Student: What is the starting design, and how does it sit on its target?

Tutor: It is a three-helix minibinder against a MarR family transcriptional regulator from Pseudobacteroides.

Target sequence: MEREKLVEKFLVFFPLIYKKLMKDIPASIISKQKFGLLQIIHNHDCNTMSYYSKKIMISKPNLTVMADKLIEENLIERTYDPNDRRVIILKITEKGKNMLEKHKIKIREVIVKKFDMLSDEEINRLNELVDEMESILTKMIKD

Starting binder: GKSLLDVTRDLAFQLIRESKNPEVREDGWFMIFLIETIDESRRKGDSPEDSLINYFLLILIFATATKILIEEASQ

Co-folded model of the target and the binder:
């Protein structure tokens, strides 16, 4: 049926896209717990260990291990609530912000090179197709 | 209701918590990085170039999710 053919094309097409898009992105950026967690802390800076543990839904001991790695690299720092020294607060450092920015710049450079392979008309059409895909997929999850 | 990105974020966190495959957990963290990067861009107010970049990041999120599905199916 048409729906099964769509699923089959999805399973062939997206792995090919992944391979083609990712070949130019440095491996150090791609599959890292470090950058995912650092970006969460950046977006929700100066919050408690409990806040991040609840948001990610992992245990505090596991989060502590991950956070300690970032602290070791001086990407985040640990402070304490002045009203309750048992409460740990995580804060992104300037080094952490700079590292995120450097990685985003490298990703942006790869993306811009891919856009240069396309005409302005093809870029416009791609935008329309992605908008339409998002609309259709949003309808699917509301159902 | 939840947006497409919200549903995808929930899935990525579930993979991070529950998958026994370290590569799948790393891919889950990559999806989180991309989703949170889009959220940051949208909070700052997107330029036309930023909107194009975010569309590309969405394609990467989809491609990563598909890679995970294939890896999980292969045992």
């Amino acid at each position: 049926m048409e729906r099964e053919k769509l699923v089959e094309k999805f399973l062939v097409f997206f792995p090919l896209i992944y391979k083609k898009l990712m070949k130019d992105i440095p491996a150090s950026i791609i599959s890292k717990q470090k950058f995912g967690l650092l970006q969460i802390i950046h977006n929700h800076d100066c919050n408690t260990m409990s806040y991040y543990s609840k948001k990610i839904m992992i245990s505090k001991p596991n989060l502590t291990v991950m956070a300690d790695k970032l602290i070791e690299e001086n990407l985040i720092e640990r402070t304490y609530d002045p009203n309750d020294r048992r409460v740990i607060i995580l804060k992104i450092t300037e080094k952490g912000k700079n590292m995120l920015e450097k990685h985003k710049i490298k990703i942006r450079e790869v993306i811009v090179k891919k856009f240069d392979m396309l005409s302005d008309e093809e870029i416009n059409r791609l935008n329309e197709l992605v908008d339409e895909m998002e609309s259709i997929l949003t309808k699917m999850i509301k159902d | 209701g939840k947006s497409l990105l919200d549903v995808t974020r929930d899935l990525a966190f579930q993979l991070i918590r529950e998958s026994k495959n370290p590569e799948v957990r790393e891919d889950g963290w990559f999806m989180i990085f991309l989703i949170e990067t889009i959220d940051e861009s949208r909070r700052k107010g997107d330029s036309p170039e930023d909107s194009l970049i975010n569309y590309f990041l969405l394609i990467l999120i989809f491609a990563t999710a598909t890679k995970i599905l294939i890896e999980e199916a292969s045992q």

The binder's second helix lies along the target stretch from Lys32 to Asn43. Its third runs across a largely hydrophobic surface that includes target Phe14, Tyr18, Phe115 and Val130, while its first reaches target Ile56 and Ile141. Every structure and outcome here is computed, and none is measured. Each mutation is compared with the baseline, the best design so far.

Student: The first round is L52I, in the binder's third helix. What happens?

Tutor: It is predicted to be neutral. Isoleucine rests against target Phe115 and Ile123 just as leucine does, so moving the branch point seems to matter little.

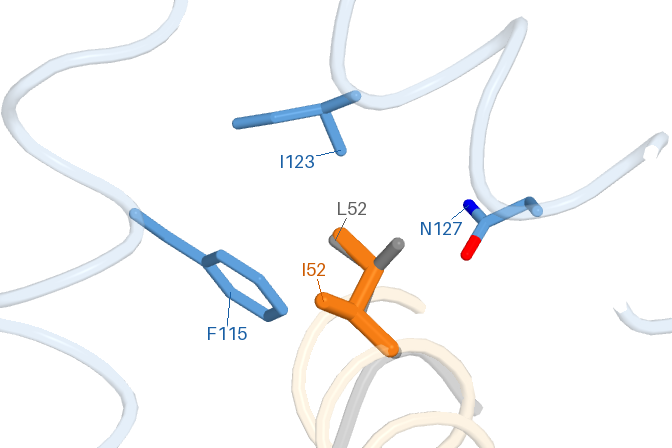
L52I beside target Phe115, Ile123 and Asn127, with the old side chain gray, the new one orange and target residues blue. Only one of the repeated predictions is pictured each time, with dashes for its possible hydrogen bonds; the description keeps to bonds found in a majority of the models.

Student: And T64V, further along that helix?

Tutor: The modelled interface is about as good as before. Threonine only grazes target Tyr18, whereas valine, with a methyl in place of the hydroxyl, packs against it. Binder Ile59 also picks up target Val130, but these gains bring no clear advantage.

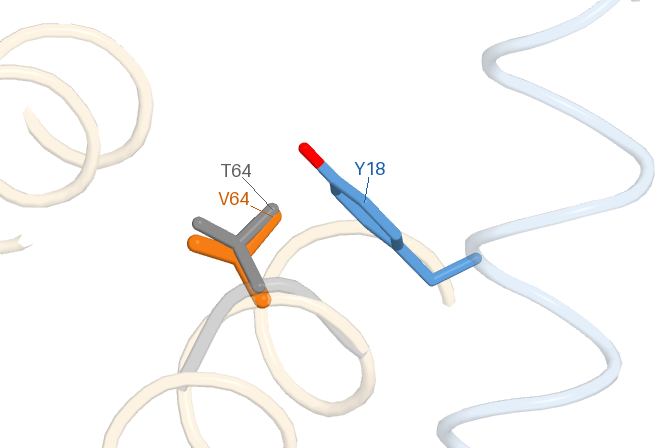
T64V and target Tyr18.

Student: What does E26Q do in the second helix?

Tutor: It is predicted to be tolerated. Glu26 lies against target Lys32 and hydrogen-bonds to its backbone; glutamine bonds to the backbone of target Gln33 instead. The negative charge appears dispensable.

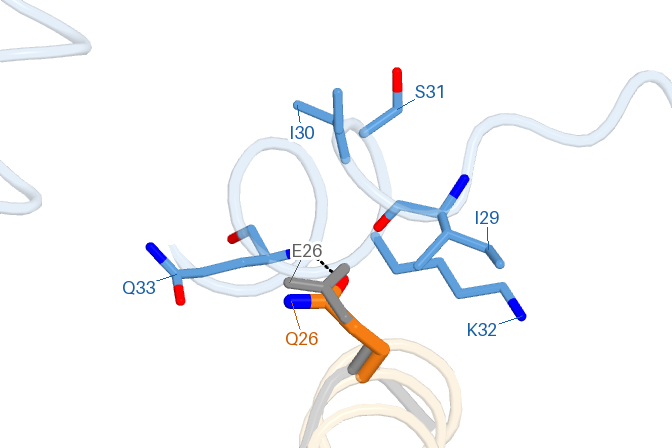
E26Q near target Ser31, Lys32 and Gln33.

Student: How about Y55R, back in the third helix?

Tutor: The design is predicted to bind more tightly, and Y55R joins the baseline. Tyrosine packs on target Asn127, Val130 and Asp131 and hydrogen-bonds to the aspartate. Arginine keeps the packing on Asn127 and Val130 and forms a salt bridge with Asp131, while binder Ile59 gains target Val130. A basic side chain plausibly suits this acidic neighbour better.

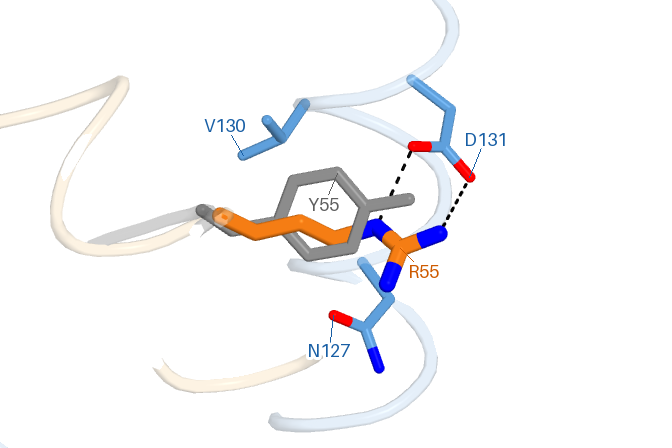
Y55R with target Asn127, Val130 and Asp131.

Student: What if that arginine becomes histidine, R55H?

Tutor: Predicted binding hardly changes, so arginine stays. Histidine preserves the packing and trades the salt bridge for hydrogen bonds to target Asn127 and Asp131. Binder Arg42 also pairs with target Glu134. The bridge at position 55 therefore looks replaceable by other well-placed polar contacts.

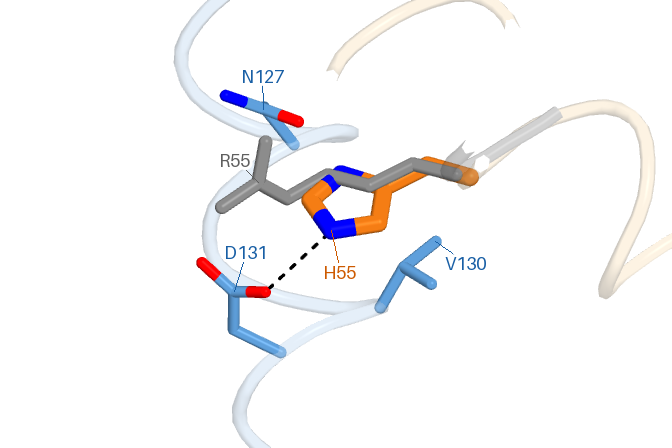
R55H with target Asn127, Val130 and Asp131.

Student: What comes of E26D?

Tutor: By the model, the design is about as likely to bind. The shorter aspartate loses the backbone hydrogen bond and only brushes target Lys32. Taken with the glutamine result, this suggests position 26 contributes little.

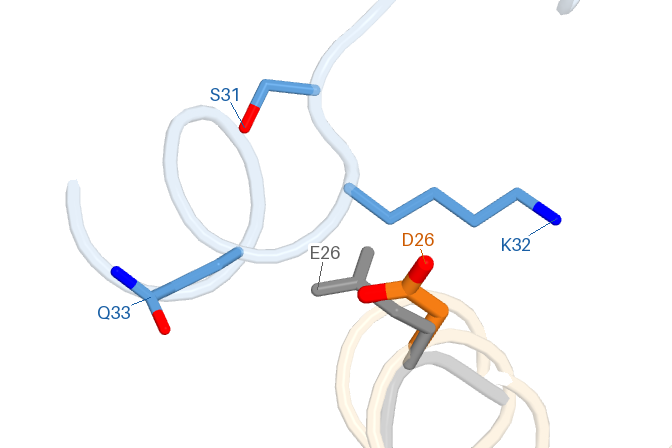
E26D near target Ser31, Lys32 and Gln33.

Student: And I59W, in the third helix?

Tutor: The modelled interface deteriorates. Isoleucine sits against target Ile17 and Val130. Tryptophan keeps Ile17 and reaches target Phe14 and Leu21, but gives up Val130. Its large, rigid ring may fit poorly between these helices despite being hydrophobic.

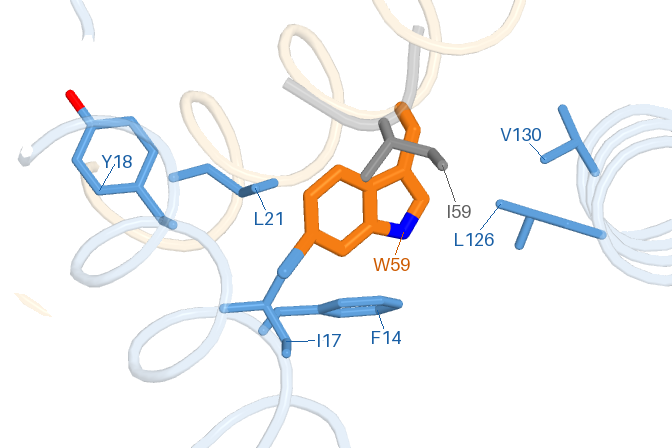
I59W among target Phe14, Ile17, Leu21 and Val130.

Student: How does F33V fare in the second helix?

Tutor: It is predicted to be deleterious. The phenylalanine ring spans target Phe35, Gln39, His103, Lys104 and Ile107, while valine reaches only Phe35, probably leaving a gap. Nearby contacts shift too: binder Glu26 and Asp27 let go of target Lys32, Asp27 bonds to target Tyr18, and binder Arg17 loses its hydrogen bond to the backbone of target Ile56.

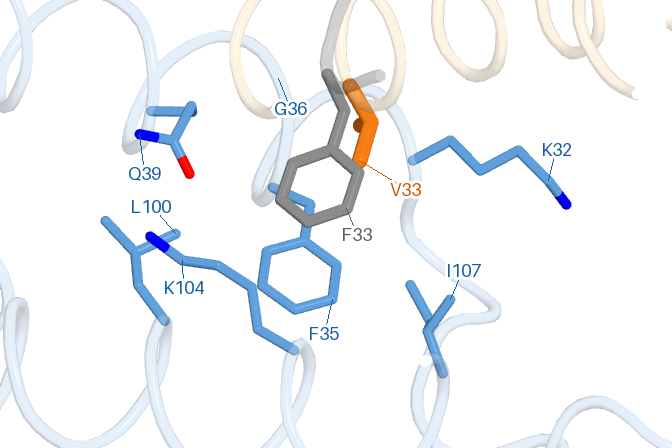
F33V with target Phe35, Gln39, Lys104 and Ile107.

Student: What about I32K, right next door?

Tutor: The design is predicted to bind far more weakly. Isoleucine packs against target Gly36 and Ile40, whereas lysine makes no lasting contact with the target. Glycine has no side chain, so it leaves a close-fitting nonpolar patch where a charge is probably costly. Binder Arg17 again loses its backbone bond, and even distant Ile70 comes off target Pro15.

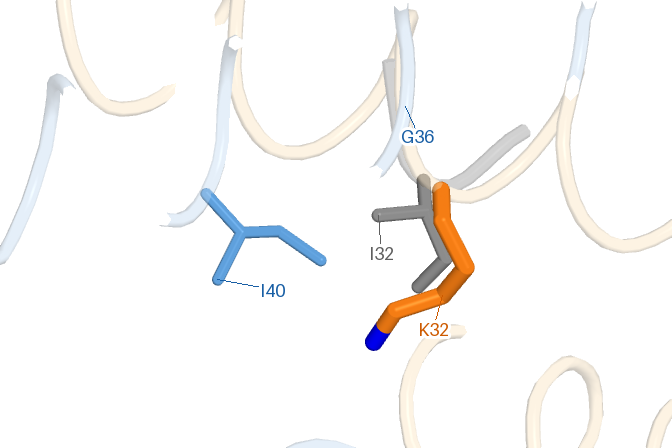
I32K opposite target Gly36 and Ile40.

Student: What happens with R43K, late in the second helix?

Tutor: This mutation is predicted to be neutral. Arginine hydrogen-bonds to target Asn43, while lysine merely skims Asn43 and His44. That bond seems to be worth little.

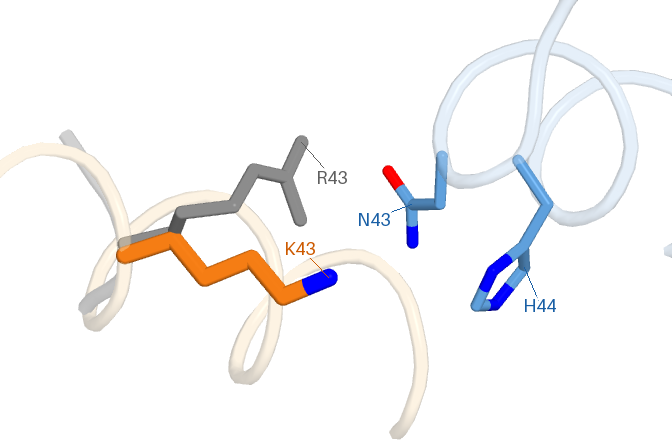
R43K near target Asn43 and His44.

Student: And R43Y at the same position?

Tutor: The modelled interface holds level. Tyrosine drops both the charge and the bond to target Asn43, and finds no stable partner. Position 43 appears to be a permissive edge site.

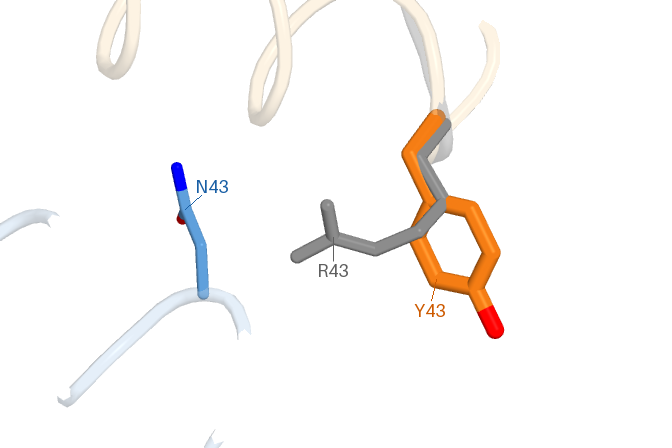
R43Y and target Asn43.

Student: What does I53F do in the third helix?

Tutor: It is predicted to be tolerated. Phenylalanine keeps isoleucine's packing on target Arg108 and Ile111 and adds Ile107. Elsewhere, binder Arg42 pairs with target Glu134, and binder Arg55 packs on target Asp131. There seems to be room for a ring, but no reward for it.

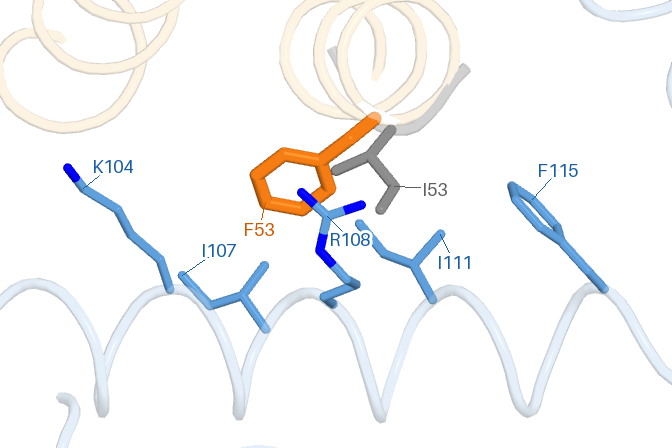
I53F with target Ile107, Arg108 and Ile111.

Student: How about F13L, in the first helix?

Tutor: The design is predicted to bind about as tightly as the baseline. Phenylalanine touches target Ile40 and Ile56, and leucine retains only Ile56. A smaller hydrophobic side chain apparently suffices.

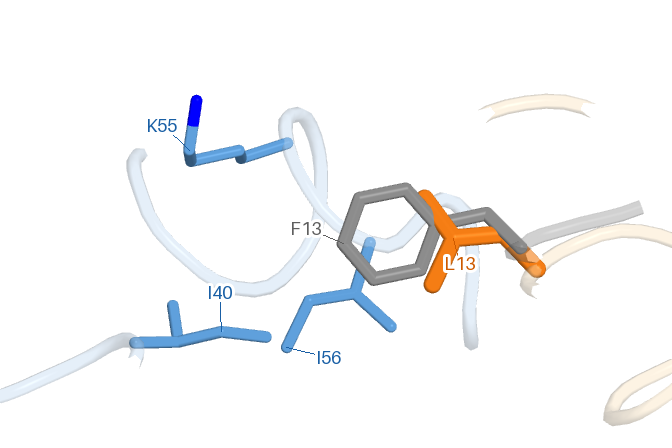
F13L near target Ile40, Lys55 and Ile56.

Student: What is the result of I59L?

Tutor: It is predicted to be neutral. Leucine keeps target Ile17 and exchanges Val130 for Phe14. Since it loses Val130 without penalty, tryptophan's trouble more likely comes from bulk than from that missing contact.

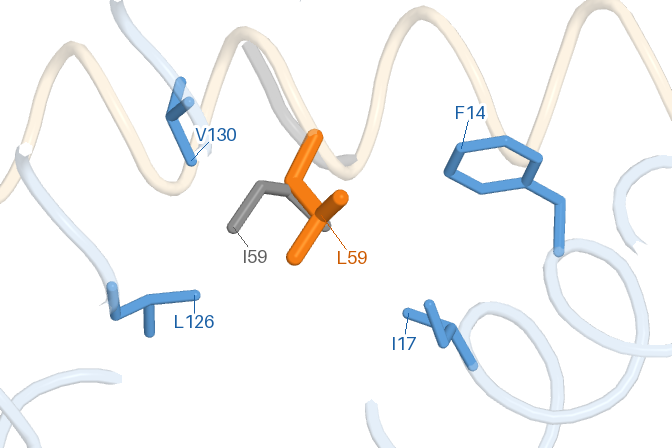
I59L among target Phe14, Ile17, Leu126 and Val130.

Student: And L52M?

Tutor: The modelled interface neither improves nor deteriorates. Flexible methionine stays on target Phe115 but leaves Ile123. The extra contacts of binder Arg42 and Arg55 seen with I53F return, again without evident benefit.

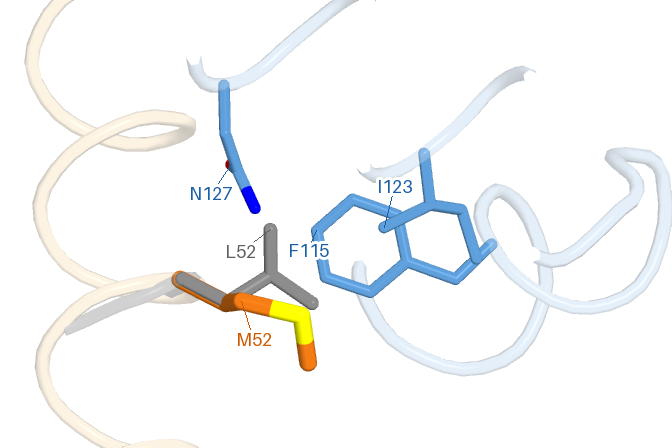
L52M beside target Phe115, Ile123 and Asn127.

Student: What follows from E40S, in the second helix?

Tutor: By the model, the design is less likely to bind. Glutamate hydrogen-bonds to target Gln39 and His42 and forms a salt bridge with target Lys104. Serine, short and uncharged, only grazes target Gln39 and Asn43. Losing this network probably explains the drop, though length and charge cannot be separated here.

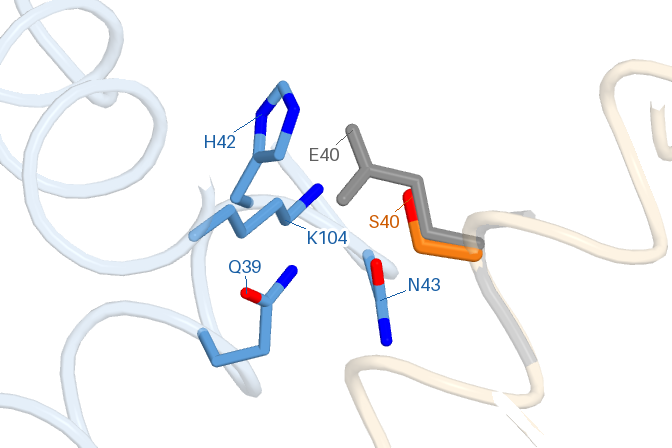
E40S with target Gln39, His42, Asn43 and Lys104.

Student: What about D50A, in the third helix?

Tutor: It is predicted to be tolerated. Aspartate's salt bridge with target Arg108 disappears, alanine makes no persistent contact, and binder Phe33 slips off target Ile107. An isolated ion pair may be worth less than a network like that of binder Glu40.

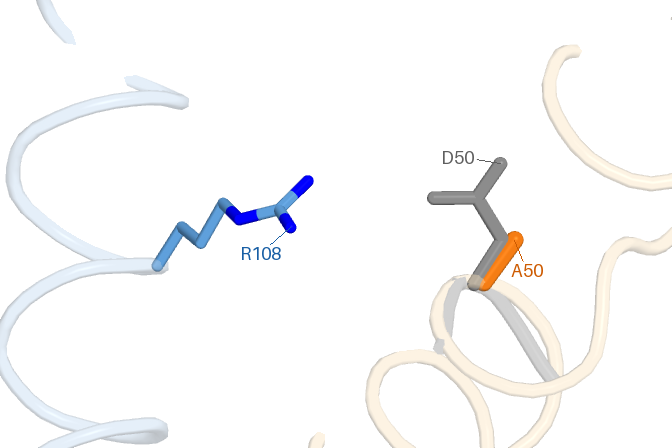
D50A and target Arg108.

Student: How does W29F turn out in the second helix?

Tutor: This mutation is predicted to be damaging. Tryptophan packs on target Lys32, Gln33, Gly36, Leu37, Ile56 and Met66. Phenylalanine loses Gly36, Leu37 and Ile56, suggesting that the smaller ring underfills the pocket. Binder Glu26 gains a bond to the backbone of target Gln33, while binder Arg17 loses its bond to target Ile56.

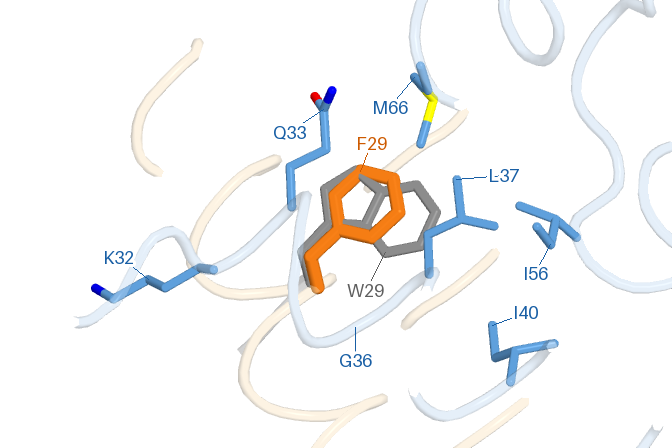
W29F among target Lys32, Gln33, Gly36, Leu37, Ile56 and Met66.

Student: And L52F?

Tutor: The modelled interface improves, and L52F enters the baseline. Leucine touches target Phe115 and Ile123. Phenylalanine keeps Phe115 and trades Ile123 for Leu126, Asn127 and Val130, so a broad ring may fill space that leucine, isoleucine and methionine cannot.

Other contacts rearrange as well. Binder Phe30, Met31 and Thr37 gain contacts with target Ile107, Tyr18 and Gln39, respectively, while binder Glu26 leaves target Lys32 and binder Ile53 leaves target Ile111. Binder Arg17 loses its backbone bond here too, so that loss alone is unlikely to explain the earlier setbacks.

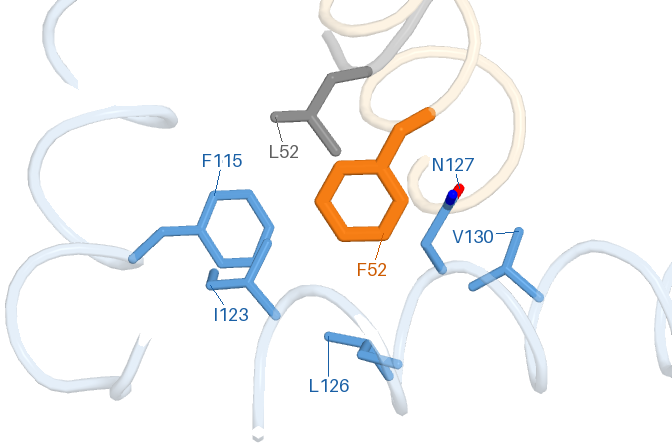
L52F with target Phe115, Ile123, Leu126, Asn127 and Val130.

Student: Which design is best overall?

Tutor: The one carrying Y55R and L52F. It is predicted to bind far more tightly than the start, and its interface is modelled with confidence.

Final binder: GKSLLDVTRDLAFQLIRESKNPEVREDGWFMIFLIETIDESRRKGDSPEDSFINRFLLILIFATATKILIEEASQ

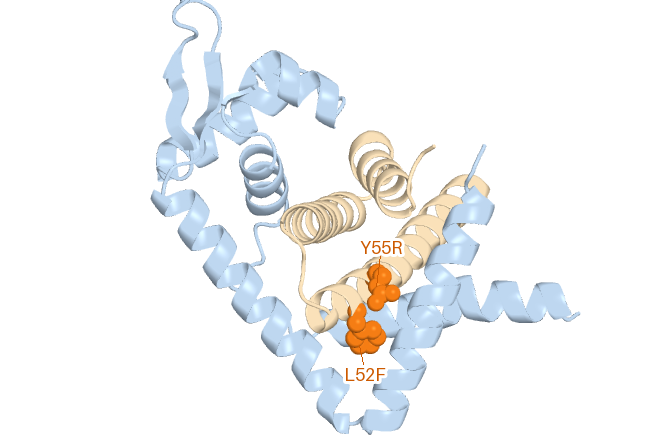
The final complex, with the target pale blue, the binder pale orange and the side chains changed by Y55R and L52F as orange spheres.

Student: So what does this target want from a binder?

Tutor: The predictions favor well-fitted hydrophobic side chains supported by selected polar ones. On the binder's second helix, that means tryptophan at 29 for the pocket by target Leu37 and Met66, nonpolar isoleucine at 32 over target Gly36 and Ile40, and a large ring at 33 between target Phe35 and Ile107. Glutamate at 40 ties together target Gln39, His42 and Lys104.

On the third helix, they favor phenylalanine at 52 against target Phe115, Leu126 and Val130, arginine or histidine at 55 facing target Asp131, and a medium aliphatic side chain at 59. Binder positions 13, 26, 43, 50, 53 and 64 accept the replacements tried, with no predicted gain.

The changes to avoid, by the model, are shrinking the aromatics at 29 and 33, cutting Glu40 back to serine, crowding 59 with tryptophan and, above all, putting a charged residue such as lysine at 32.